# Side-chain swaps in a minibinder against an Actinomadura DUF4352 protein

The target is a DUF4352 domain-containing protein from Actinomadura.

Target sequence: MTPPGQTSPGSSRPTPSPSLVENNGTLESPLSDFKASVLGVSWATTLTDPQNGTTKPKGRYLLVRLALRNITKHPTHPPAHLSLHTADASEYAPEWDQTFGQTVLVGRGKVNDLNPGARTTLVLVYDIPAGTKPKAVAELKL

Starting binder: SPEENVRRFKKARRQLEEILKENPDMSNKEALKVAKRLAKENGVPLTDEELDLLVAFMYMKLAQ

This is the structural model for those sequences.
Amino acid sequence: MTPPGQTSPGSSRPTPSPSLVENNGTLESPLSDFKASVLGVSWATTLTDPQNGTTKPKGRYLLVRLALRNITKHPTHPPAHLSLHTADASEYAPEWDQTFGQTVLVGRGKVNDLNPGARTTLVLVYDIPAGTKPKAVAELKL
Amino acid sequence: SPEENVRRFKKARRQLEEILKENPDMSNKEALKVAKRLAKENGVPLTDEELDLLVAFMYMKLAQ
Repeated sequence: MTPPGQTSPGSSRPTPSPSLVENNGTLESPLSDFKASVLGVSWATTLTDPQNGTTKPKGRYLLVRLALRNITKHPTHPPAHLSLHTADASEYAPEWDQTFGQTVLVGRGKVNDLNPGARTTLVLVYDIPAGTKPKAVAELKL
Repeated sequence: SPEENVRRFKKARRQLEEILKENPDMSNKEALKVAKRLAKENGVPLTDEELDLLVAFMYMKLAQ
């Protein structure tokens, strides 16, 4: 009788479906798998990387450099839902093409499959109106 | 030309994004194979590690 509940042996990296993760009574922070800190915040009027070329923002580019260390006992997926919150209560998603270019092609950050205890740098790029004051990325105050 | 390289990458990136949107349950291994094929077809000179990271960044984008 019974079969089980047998789980297949999965690959060590099963589907990364980081769609909305919602526990039934608690929402998880997007940085909960990491010890994260802000290494620096800077502005730019253009950005350049070898694959995107030189790009201009609609407003101004804000670059937020984050140090991330995996504090779990397993390889991690990259964090998601890293919205910028500004003083006027607006929220902005990263410019993902420029975030990839600045993190990987310029900066050499490796945010995928980060082993336990390993560290990396993520360079988040946002395009926001001039005069807008950044306050936080996710729960990290700037 | 630098402009041609930018067009090639933009095209490959657009193609990859559409495939991932249409196949949200695609495994990482399958997504990396697709990314490698698209990079080769479009003449985009990214390493395997950079392509794996491109896939990871696409998932981060699409999770929003």

All structures and changes in binding described here are computational predictions, not laboratory measurements.

## Round 1

Judged against the starting binder, serine in place of Pro45 with tryptophan in place of Phe57 confers greatly diminished predicted binding. In the binder's third helix, Phe57 nestles among target Trp96, Thr99, Phe100, Thr103, Val104, Val111 and Leu122. Tryptophan loses Thr103, Val104 and Leu122 as the binder shifts, suggesting that the larger ring fits poorly. New hydrogen bonds, from Trp57 to target Trp96 and from loop residue Ser45 to target Gln51, do not compensate.

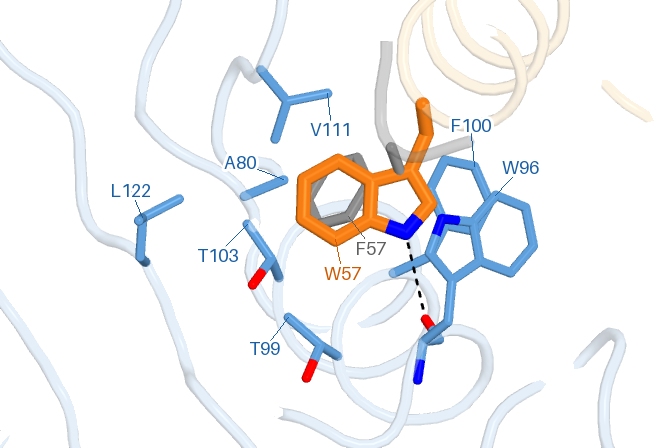
Tryptophan (orange) in place of Phe57 (gray), with target residues including Trp96 and Phe100 (blue). Throughout, dashed lines are the polar contacts of just the one model drawn; only those that persist from model to model count as bonds in the text.

## Round 2

Tyrosines in place of Asp52 and Leu53 sharply weaken predicted affinity. Originally, both third-helix residues meet target Asn112, the aspartate through a hydrogen bond. Adjacent aromatic rings may crowd this surface, but the variant cannot be placed reliably enough to tell.

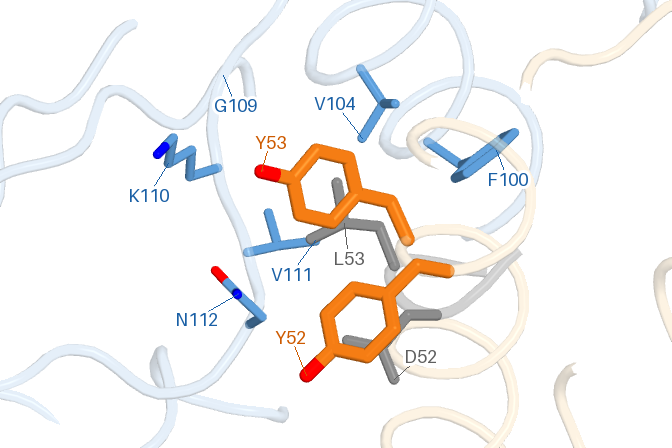
Tyrosines in place of Asp52 and Leu53, near target Val104, Lys110 and Asn112.

## Round 3

With lysines in place of Leu46 and Gln64, the binder is predicted to be far looser, so the starting design remains the current lead. Its loop residue Leu46 rests against target Gln51, and its terminal Gln64 against target Trp96. Charge may suit either site poorly, although the variant's binding geometry is uncertain.

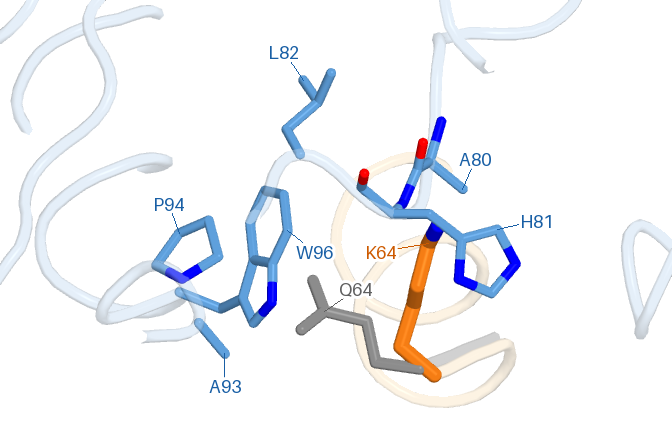
Lysine in place of Gln64, overlaid on the earlier pose near target Pro94 and Trp96.

## Round 4

Assessed with tyrosine in place of Glu49 and alanine in place of Leu53, the binder outperforms the current lead in predicted binding. Both third-helix swaps are carried forward.

Glu49 only grazes target Lys110, whereas Tyr49 lies against it and hydrogen-bonds to the backbone of target Val111. Ala53 keeps the leucine's contact with target Val104 but gives up Lys110 and Asn112. The binder resettles, bringing its Ala56 to target Pro78, its Met60 to target Ala80 and its Lys61 into a salt bridge with target Asp97. The tyrosine may supply an anchor while the alanine makes room, but their contributions cannot be separated.

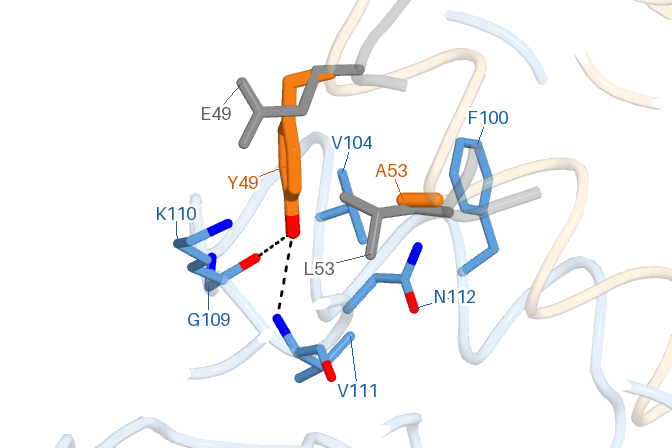
Tyrosine in place of Glu49 and alanine in place of Leu53, near target Val104, Lys110 and Val111.

## Round 5

Relative to the new lead, leucine in place of Ala53 with arginine in place of Met58 confers much poorer predicted binding. In the lead, Ala53 touches target Val104, while Met58, on the same helix, has no stable partner. The variant's placement is too uncertain to explain the loss.

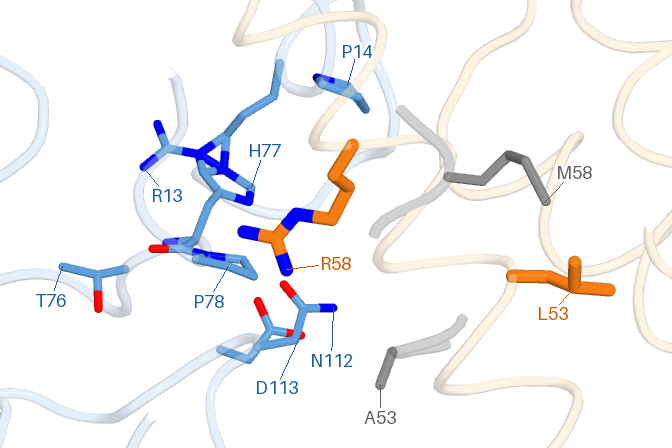
Leucine in place of Ala53 and arginine in place of Met58, overlaid on the earlier pose with target Pro78, Asn112 and Asp113.

## Round 6

Lysine in place of Arg14, in the first helix, with arginine in place of Met58 greatly weakens predicted affinity. Neither position engages the target consistently, before or after. The effect appears indirect: the binder moves, breaking the Tyr49 hydrogen bond to target Val111 and the Lys61 salt bridge to target Asp97.

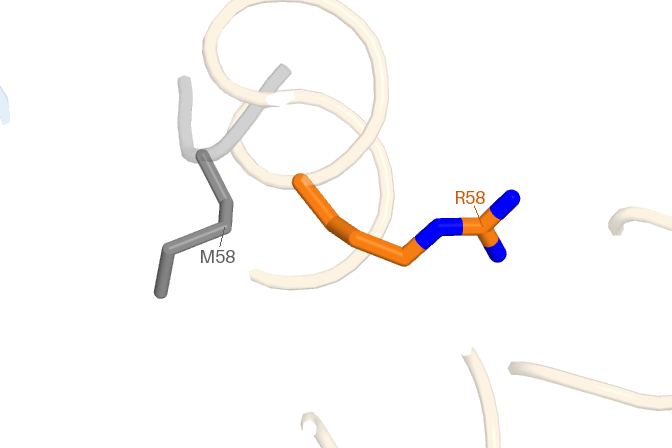
Arginine in place of Met58, with no target residue close enough to draw.

## Round 7

Serine in place of Asn28 and leucine in place of Ala53 yield a binder expected to be much looser than the current lead. Asn28, in the second helix, touches target Gly10 in the lead. Extra bulk at position 53 could disturb the fit against target Val104, but no dependable binding geometry emerges.

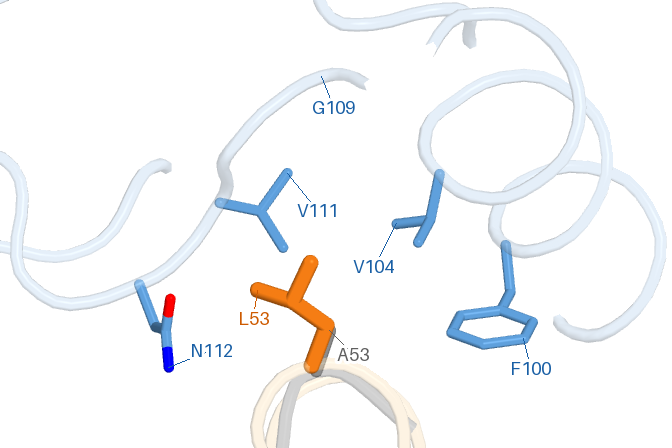
Leucine in place of Ala53, near target Phe100, Val104 and Asn112.

## Round 8

Assessed with valine in place of Arg13 and leucine in place of Ala53, the binder falls far below the current lead in predicted binding. From the first helix, Arg13 hydrogen-bonds to target Asn52 and pairs with target Asp97. Valine can do neither and meets target Trp96 instead. Leu53 reaches more of the target than alanine does, but the binder shifts and Tyr49 loses its hydrogen bond. The added packing apparently cannot replace these polar links.

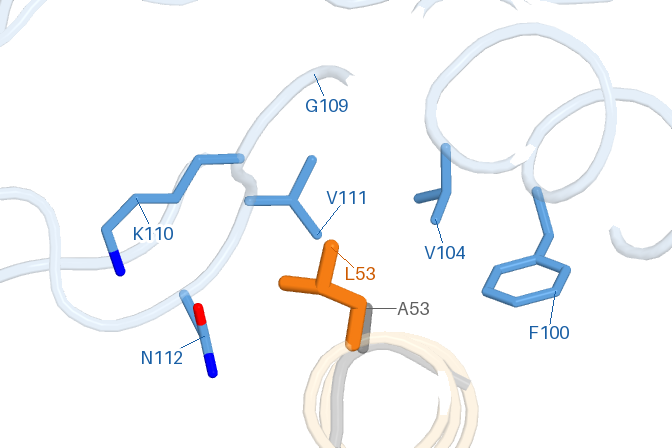
Leucine in place of Ala53, near target Val104, Lys110 and Val111.

## Round 9

Against the current lead, arginine in place of Leu46 with asparagine in place of Leu54 confers severely diminished computed binding. The leucines contact target Gln51 and Phe100, respectively. A polar amide in the third helix probably covers that aromatic ring less well, though the variant's own contacts are unresolved.

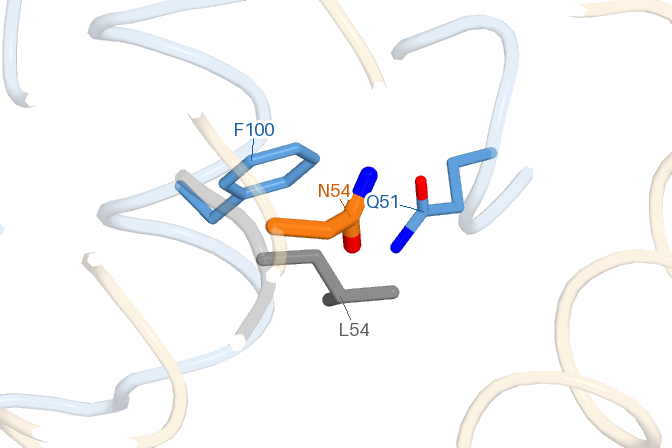
Asparagine in place of Leu54, with target Gln51 and Phe100.

## Round 10

Threonine in place of Lys10 with asparagine in place of Ser27 leaves predicted affinity about as it is, and neither swap is kept. First-helix Lys10 only brushes target Asn52, as loop residue Ser27 does target Gly10. Their replacements make no lasting contact, consistent with both positions being peripheral.

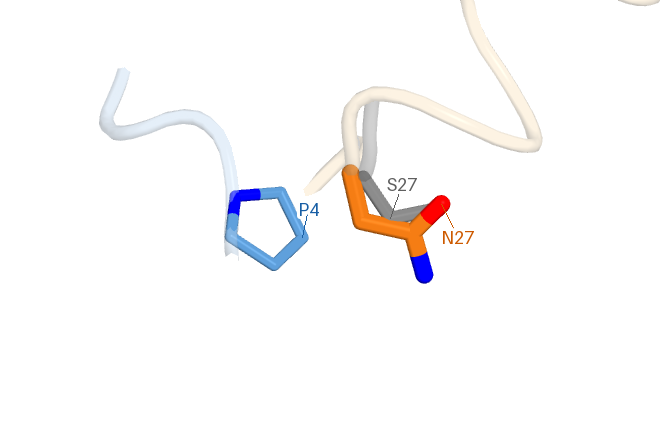
Asparagine in place of Ser27, with target Pro4 and the earlier binder overlaid on the new pose.

## Round 11

With leucine in place of Lys29 and valine in place of Tyr59, the binder is modelled as far looser than the current lead. These second- and third-helix positions have no regular target partner in either design, so their own contacts do not explain the result. Elsewhere, Ala56 leaves target Asn112, Phe57 leaves target Leu122 and Lys61 loses its salt bridge.

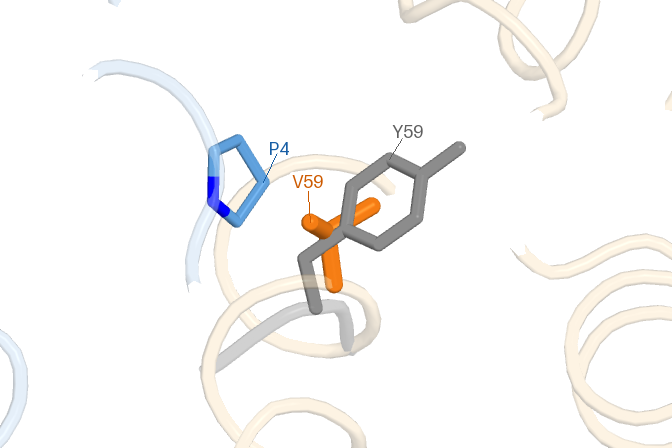
Valine in place of Tyr59, with target Pro4 and the earlier binder overlaid on the new pose.

## Round 12

Carrying isoleucine in place of Asn28 and tryptophan in place of Gln64, the binder is predicted to underperform the current lead by a wide margin. Gln64 hydrogen-bonds to target Trp96, whereas the bulkier tryptophan settles on target Ala80 and His81. Ile28 drops the contact with target Gly10, and in the shifted pose Arg13 loses its hydrogen bond to target Asn52. Either swap could be responsible.

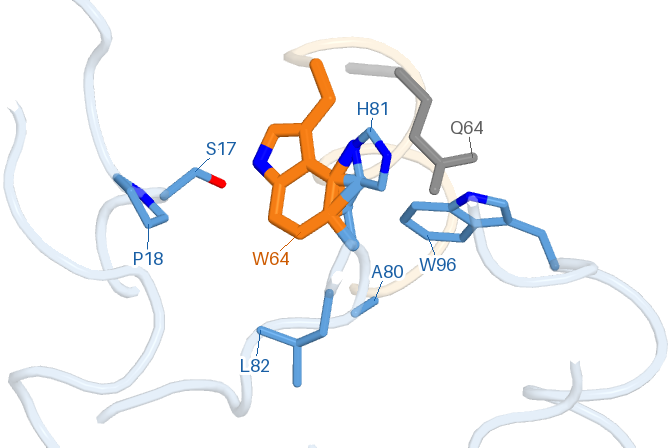
Tryptophan in place of Gln64, near target Ala80, His81 and Trp96, with the earlier binder overlaid on the new pose.

## Round 13

Compared with the current lead, glycine in place of Ala56 with asparagine in place of Lys61 confers much weaker predicted binding. Ala56 fits against target Pro78 and Asn112, while Lys61 lies along target Trp96 and pairs with Asp97 beside it. The shorter replacements only skim the surface, and the salt bridge disappears. Both also favor helices less, which may loosen the third helix.

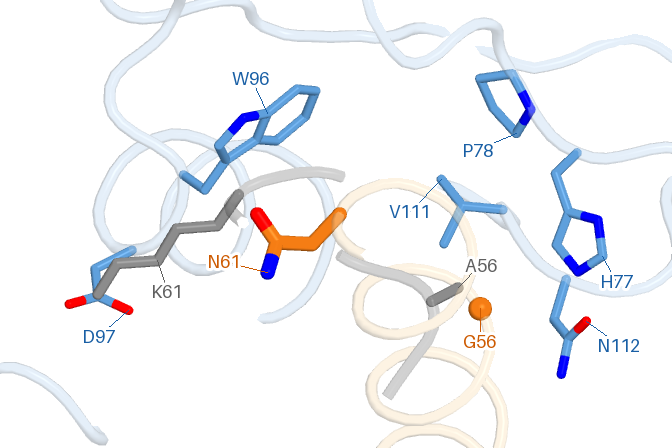
Glycine in place of Ala56 and asparagine in place of Lys61, near target Pro78, Trp96 and Asp97.

## Round 14

Threonine in place of Ser27 with tryptophan in place of Phe57 strongly reduces expected affinity. Position 27 gives up only a marginal contact. As in round 1, Trp57 gains target Ala80 but loses Thr103 and Val104, and here the displaced binder also loses its Tyr49 hydrogen bond. The recurrence points to an oversized ring, although this swap is not tested alone.

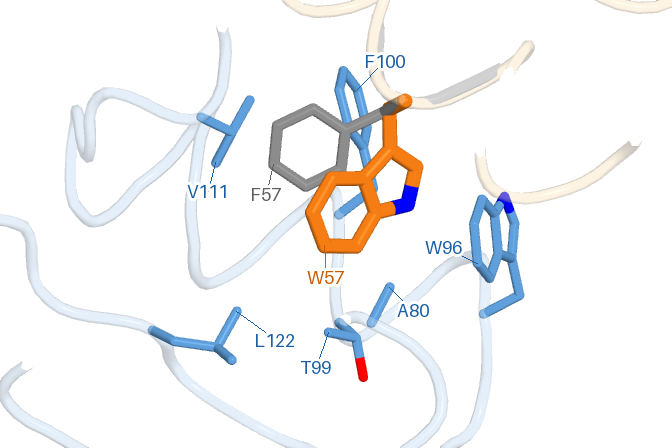
Tryptophan in place of Phe57, near target Trp96 and Phe100, with the earlier binder overlaid on the new pose.

## Round 15

Arginine in place of Met58 and lysine in place of Tyr59 yield a binder predicted to be tighter than the current lead, and both swaps are kept. Unlike methionine, Arg58 forms a salt bridge with target Asp97, joining binder Arg13 and Lys61. Lys59, like the tyrosine, has no consistent partner. Binder Asp52 also gains a backbone hydrogen bond with target Asn112.

The added charge pair plausibly helps, yet Arg58 also appears in the losing variants of rounds 5 and 6. Any benefit therefore seems to depend on its context, possibly on Lys59.

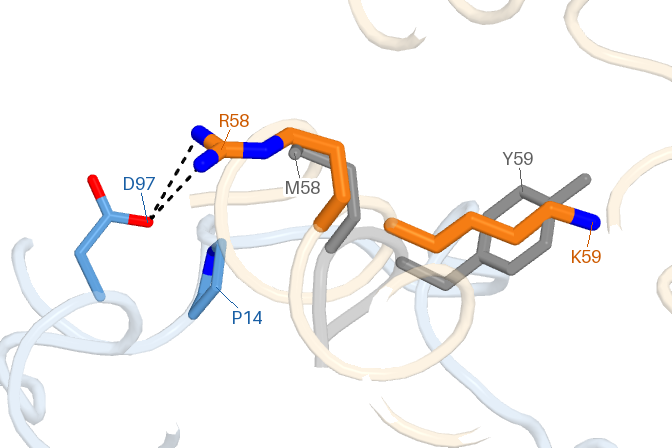
Arginine in place of Met58 and lysine in place of Tyr59, with target Pro14 and Asp97.

## Round 16

Assessed with leucine in place of Arg13 and phenylalanine in place of Lys61, the binder greatly underperforms the new lead in predicted binding. Both replacements contact target Trp96, and Phe61 also reaches target Ala80, His81 and Pro94. However, the salt bridges from binder positions 13, 58 and 61 to target Asp97 all vanish, suggesting that hydrophobic contact is a poor substitute for charge pairing here.

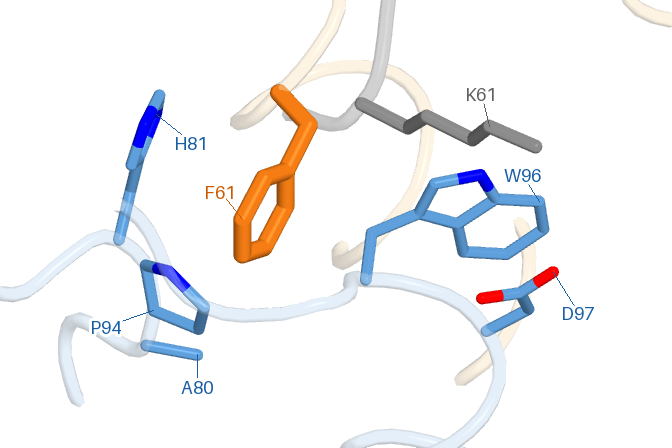
Phenylalanine in place of Lys61, near target His81, Trp96 and Asp97.

## What the predictions favor

The best design comes from round 15 and is predicted to bind far better than the start. It carries Tyr49, Ala53, Arg58 and Lys59.

Final binder: SPEENVRRFKKARRQLEEILKENPDMSNKEALKVAKRLAKENGVPLTDYELDALVAFRKMKLAQ

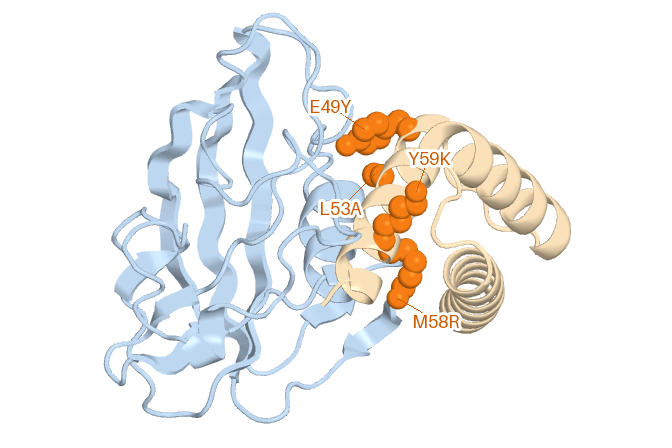
The final complex, with the target pale blue, the binder pale orange and the changed side chains as orange spheres.

The binder's third helix carries most of the interface. The predictions favor a closely sized hydrophobic center: phenylalanine at 57 against target Trp96, Thr99, Phe100 and Val111, flanked by leucine at 54 and alanines at 53 and 56. They also favor hydrogen-bonding side chains at either end, with Tyr49 reaching the target backbone at Gly109 and Val111, and Gln64 reaching target Pro94 and Trp96. Long, positively charged side chains at binder positions 13, 58 and 61 complement target Asp97, with Arg58 favored only alongside Lys59.

The predictions disfavor variants that enlarge binder positions 53 or 57, put polar residues in place of Leu46 or Leu54, or remove the charge at 13 or 61. Because every round pairs its swaps, these single-position preferences remain inferences.